Shaping a minibinder against a DUF3617 domain-containing protein

Methionine was the most distinctive residue of the binding site on this DUF3617 domain-containing protein from an unclassified Sphingopyxis, recurring along both its helices and its strands. All structures and binding effects described here were predicted by computation, and none was measured.

The target sequence was: MLAIASSLVLAACGDKAAKDGETASNEPPELRQPGSWGQKIEIVKLEGDDVTPEAKAQMQQMFSMLSGMTVCLTPEAAKQEDMAKNLSDMGSKGENCTFDKKVFSGKTVDFSATCKGDAGKTMKMSATGTSGATAQDITMTILANKADGSKEGEMVMRITAERKGECGPNDITPPAPAAKS

The 71-residue minibinder began as: MYTEKELEIREEFKEKVLDLIEKSPWSKKNPEEFLLILKFLFYGFLGVPIEIRFADEVLKEILEEVERRRK

The binder's first helix lay along target Met59, Met62 and Met65, while its third helix met the target's strands. Each design was made from the best one so far, the baseline, and compared with it. Substitutions were carried forward only when a design became the new baseline.

Checked in silico, L20I, I50P and E51I together looked like an upgrade. In the first helix, Ile20 kept leucine's contacts with target Gln58 and Met59 and added Met62. In the fourth, Pro50 stayed against target Pro174, and Ile51 settled onto target Val71 and Pro174, where glutamate had only grazed Val71. Better nonpolar packing plausibly helped, although no single substitution could be credited. This design became the baseline.

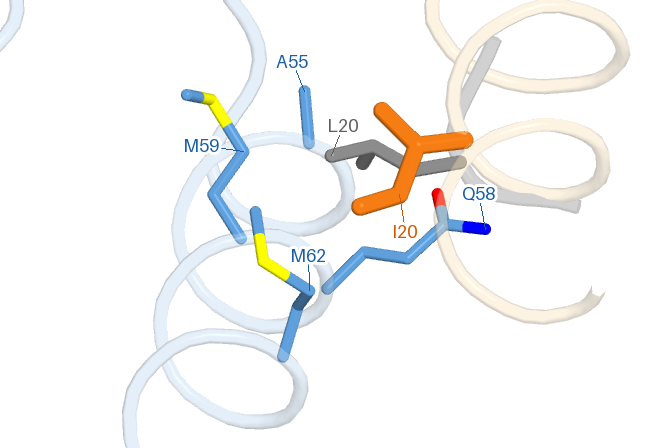
L20I is shown with the old side chain in gray, the new one in orange, and target Ala55, Gln58, Met59 and Met62 in blue. Here and below, any dashes link polar atoms that lie close in one sampled model; the description keeps to bonds found in a majority of the models.

Following N30H, L46T and P50L, the binder was predicted to bind more weakly. His30 lost asparagine's hydrogen bond to target Lys121, and the smaller Thr46 only brushed its neighbors, whereas leucine had rested on target Gln39 and Ile41. Leu50 still met target Pro174. Either loosened loop contact might have contributed.

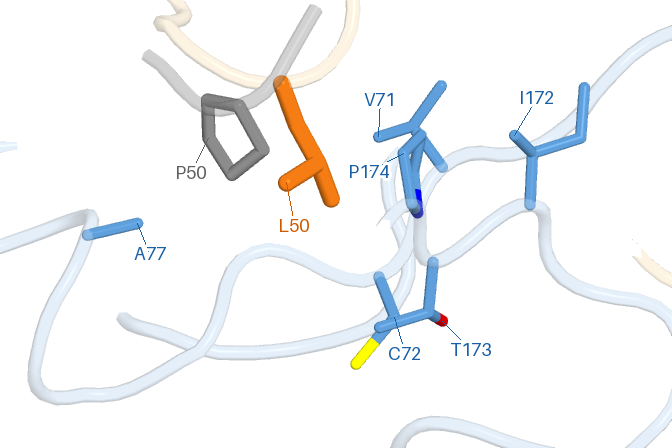
P50L is shown near target Val71, Ala77, Ile172 and Pro174.

What F40E produced was far weaker predicted binding. Phe40, in the third helix, had filled a pocket lined by target residues including Leu87, Met90, Phe111, Met125 and Met140. The glutamate design could not be placed reliably, so its contacts were unknown. Trading an aromatic ring for a charge in such oily surroundings was the likely problem.

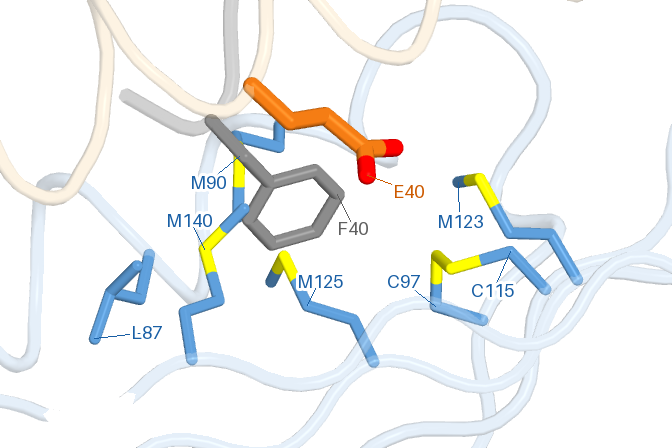
F40E is shown among target Leu87, Met90, Cys115, Met125 and Met140.

Evaluated by computation, R53P looked like a wash. Arg53, in the fourth helix, had leaned on target Pro177, while proline made no lasting contact. A hydrogen bond from binder Tyr43 to target Lys93 also disappeared, so these interactions apparently mattered little.

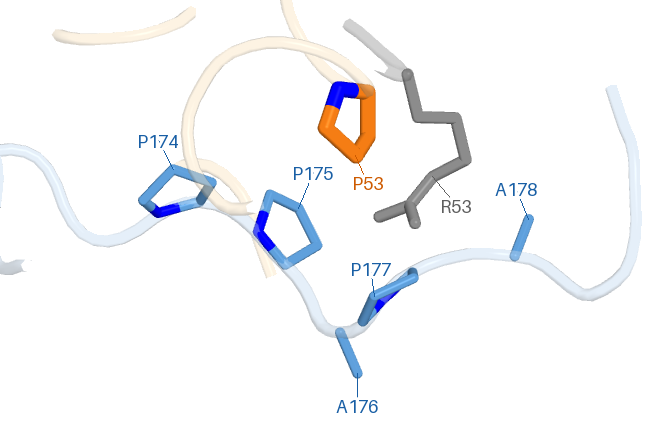
R53P is shown beside the target stretch from Pro174 to Ala178.

After I51M, the binder was expected to bind about as strongly as before. Methionine kept the contact with target Pro174 but gave up Val71, suggesting that this fourth-helix position accepted more than one nonpolar shape. The baseline retained Ile51.

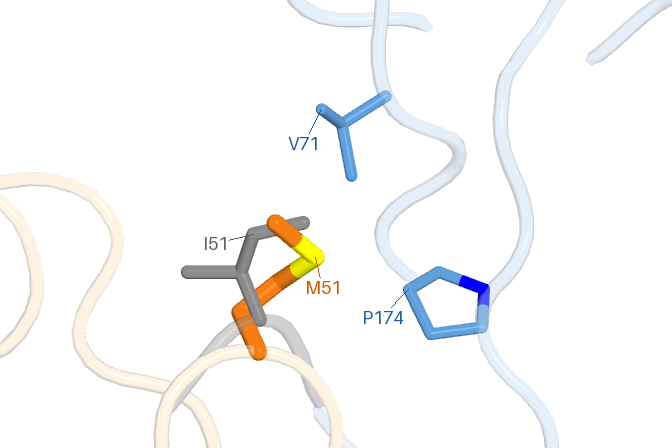
I51M is shown with target Val71 and Pro174.

What S24Q yielded in the model was tighter binding. In the loop after the first helix, serine had touched target Ala55 and hydrogen-bonded to Gln58. Glutamine kept both interactions and added a hydrogen bond to target Thr52, so its longer polar reach probably helped. Binder Val17 and Leu38 also regained contact with target Met62 and Phe63, respectively. Gln24 joined the baseline.

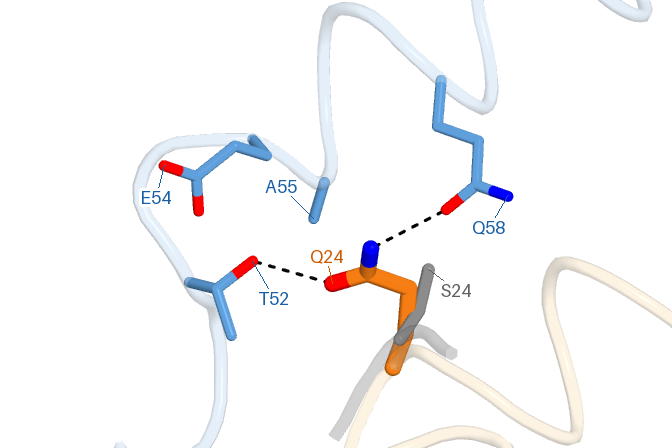
S24Q is shown near target Thr52, Glu54, Ala55 and Gln58.

Tested in silico, I37W, F45S and L46V amounted to a downgrade. In the third helix, Trp37 met the same target residues as isoleucine, but Ser45 kept only target Ile159, losing phenylalanine's contacts with Ile138 and Met140. Val46 gained contacts with target Arg32 and Gln136. Removing the ring at position 45 was a plausible cause, though it was not tested alone.

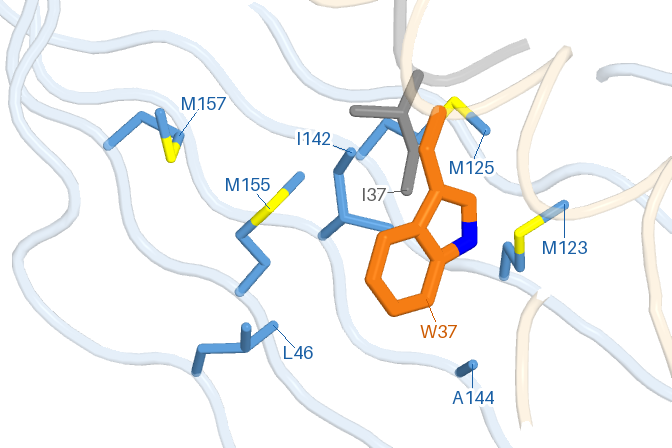
I37W is shown among target Met123, Met125, Ile142, Met155 and Met157.

Following E33Q, predicted binding stayed about the same. Both side chains lay against target Met123, which suggested that this third-helix position did not need a negative charge. Glu33 remained in the baseline.

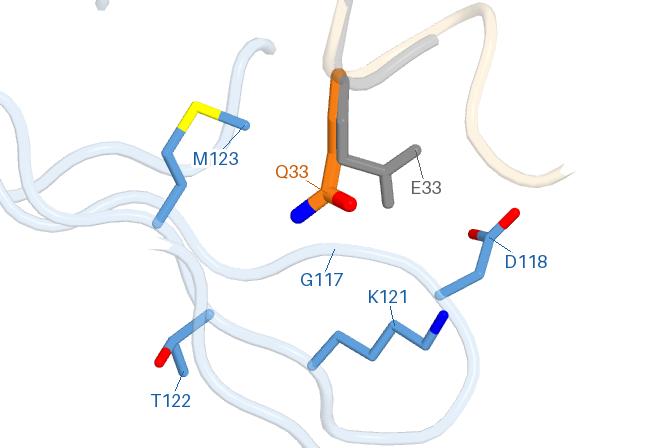
E33Q is shown beside target Asp118, Lys121 and Met123.

What E12D, K16V and E32R produced was essentially unaltered binding in the model. In the first helix, the shorter Asp12 drew back from target Met65, while Val16 preserved lysine's contacts with Met62 and Met65. Arg32, in the third helix, merely skimmed target Asp118, where glutamate had lacked a steady partner. Any gains and losses seemed small or offsetting.

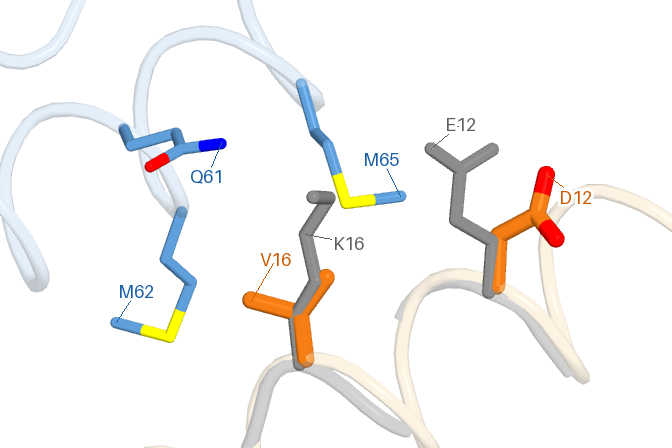
K16V and E12D are shown against target Gln61, Met62 and Met65.

Checked computationally, L46R looked like an improvement. Leucine, in the loop after the third helix, had only grazed target Arg32 and Gln39 in this baseline. Arginine lay along Gln39 and hydrogen-bonded to both it and target Gln136. Those bonds apparently outweighed the cost of approaching the positive charge of Arg32, and Arg46 entered the baseline.

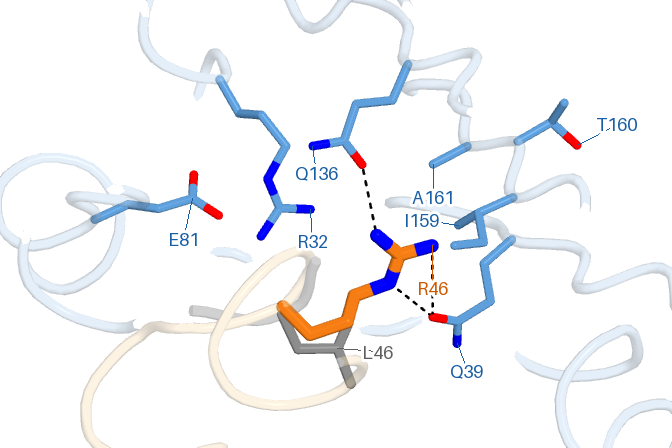
L46R is shown among target Arg32, Gln39, Glu81 and Gln136.

With V48S, the binder was predicted to hold the target about as well as before. Valine, in the same loop, had nestled against target Leu73, Ala77 and Glu81, which serine scarcely reached. New contacts elsewhere, including binder Tyr2 with target Pro174, may have compensated. Val48 was retained.

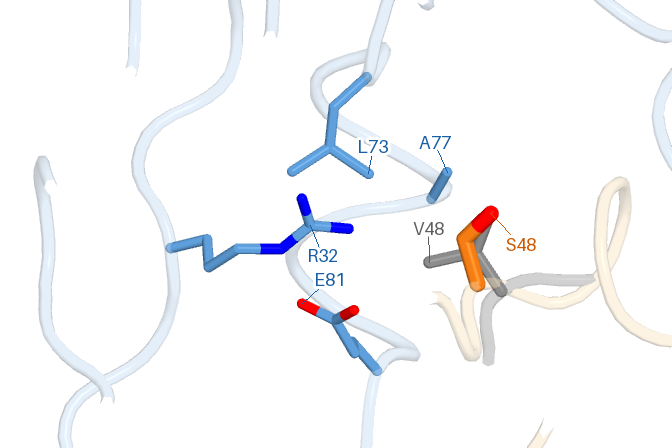
V48S is shown near target Arg32, Leu73, Ala77 and Glu81.

What N30Y, F45L and R53G brought was far weaker computed binding. Loop residue Tyr30 gained a hydrogen bond to target Glu152, but Leu45 kept only target Phe111, losing Ile138, Met140 and Ile159. Gly53 let go of target Pro177, a loss already tolerated in R53P. Suspicion therefore fell on position 45, although the combined design could not prove it.

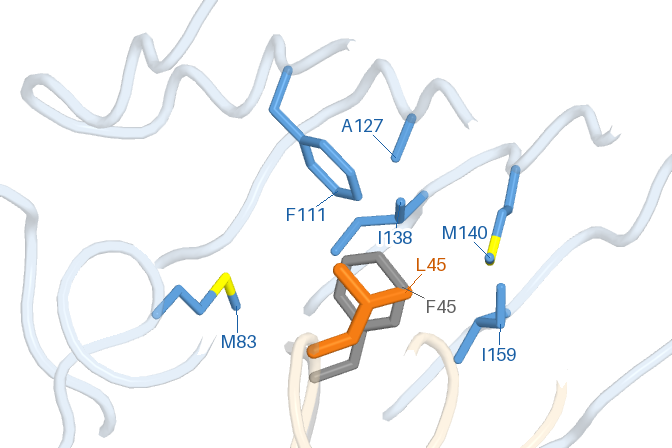
F45L is shown among target Met83, Phe111, Ile138, Met140 and Ile159.

Assessed in silico, I9P, I20L and E33R looked like a step down. Pro9 lost target Ile172 and Leu20 lost target Met62, and proline may also have strained the first helix. Arg33 formed a salt bridge with target Glu152 but came near the like charge of target Lys121. These effects could not be separated.

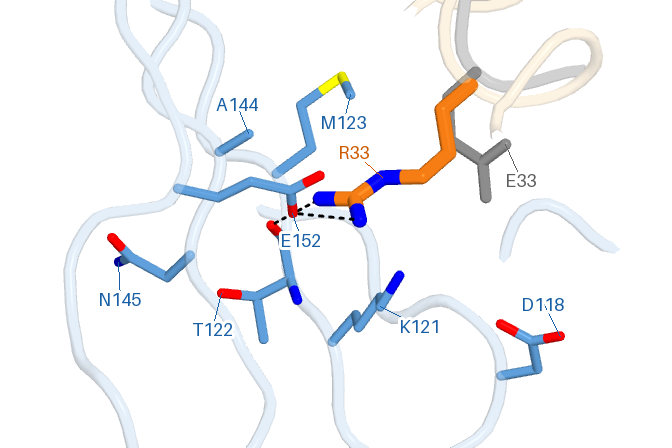
E33R is shown with target Lys121, Thr122, Met123 and Glu152.

Following D19F, P25K and L41V, the binder was expected to bind far more weakly. Phe19 forfeited aspartate's hydrogen bond to target Gln58, and Lys25 kept target Asp50 but lost Thr52. The shorter Val41 still reached target Met157, but no longer Phe63 or Ile159. Each of the first three helices thus surrendered contact, and any of these losses could have mattered.

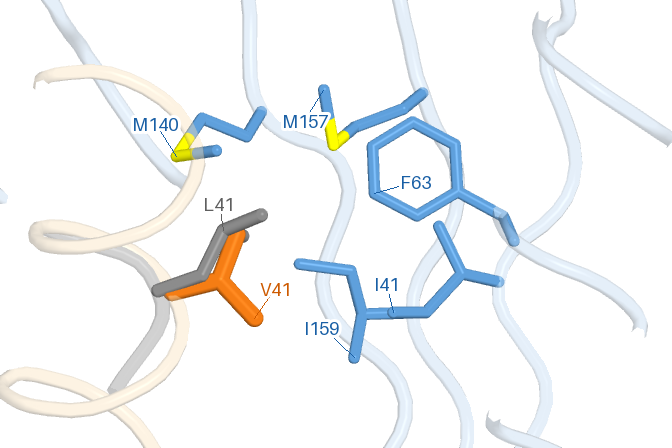
Binder substitution L41V is shown near target Ile41, Phe63, Met157 and Ile159.

What Q24I gave was much weaker predicted binding. Isoleucine pressed against target Ala55, Gln58 and Met59, but its side chain could not make glutamine's hydrogen bonds to Thr52 and Gln58. Binder Asp19 also lost its bond to Gln58. Together with the serine comparison, this implied that the loop position rewarded hydrogen bonding over nonpolar contact.

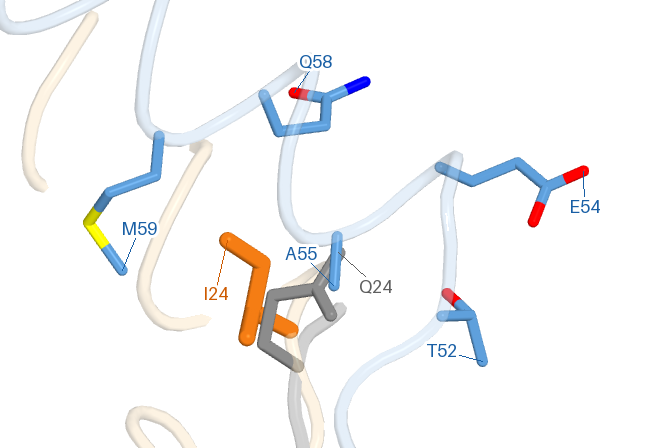
Q24I is shown beside target Thr52, Ala55, Gln58 and Met59.

Examined by computation, I9M, D19A and R53M appeared to be a downgrade. Met9 kept target Met69 but lost Ile172, Ala19 dropped the hydrogen bond to target Gln58, and Met53 left target Pro177. Binder Arg46 also parted from target Gln39. Since position 53 had tolerated proline, the first-helix substitutions seemed the likelier causes.

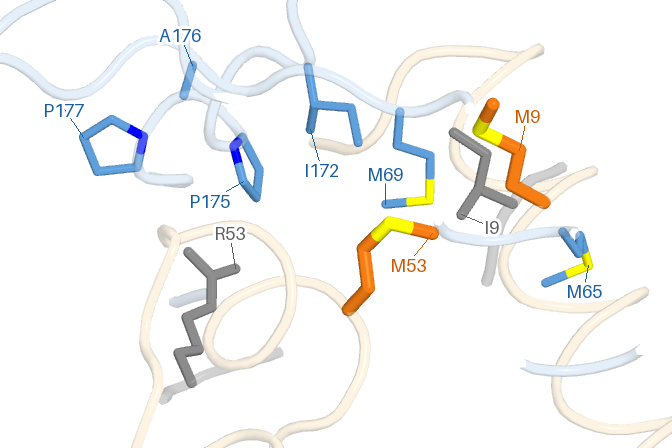
I9M and R53M are shown with target Met65, Met69, Ile172 and Pro177.

After V48I, modelled binding was weaker. Isoleucine met target Ile41 instead of valine's partners Leu73, Ala77 and Glu81. Binder Arg46 lost its hydrogen bond to target Gln39, and binder Ile9 lost target Ile172. Because the smaller serine had been tolerated, the extra bulk may have shifted the binder's position.

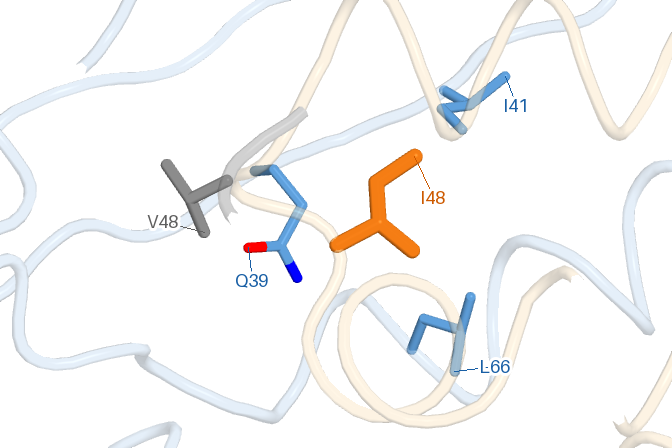
V48I is shown near target Gln39, Ile41 and Leu66, with the old binder laid onto the new pose.

The best design overall was the baseline established by L46R, carrying L20I, S24Q, L46R, I50P and E51I. It ranked far above the start in predicted binding, and its interface was modelled with confidence.

Its sequence was: MYTEKELEIREEFKEKVLDIIEKQPWSKKNPEEFLLILKFLFYGFRGVPPIIRFADEVLKEILEEVERRRK

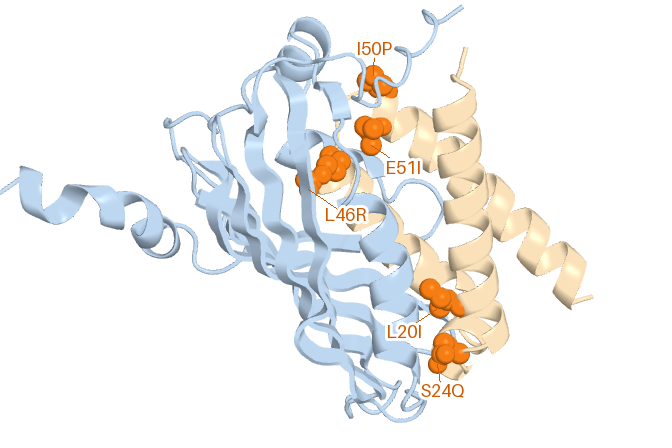
The whole final complex is shown with the target in pale blue, the binder in pale orange, and side chains that differ from the start as orange spheres.

The predictions favored a binder whose third helix supplied large nonpolar side chains to the target's methionine-rich surface. Phe40 had the clearest support, while the case for Leu41 and Phe45 rested on combined substitutions. Ile9, Ile20, Pro50 and a nonpolar residue at position 51 accompanied the better designs, also without individual credit. Around this core, the predictions preferred long polar side chains in the loops, with Gln24 bridging target Thr52 and Gln58, and Arg46 bridging target Gln39 and Gln136.

Binder positions 12, 16, 32, 33 and 53 allowed some variation. The changes to avoid, by these predictions, were an acidic residue at position 40, a nonpolar replacement for Gln24, added bulk at position 48 and, less certainly, smaller side chains at positions 41 and 45 or the loss of the hydrogen bond made by Asp19.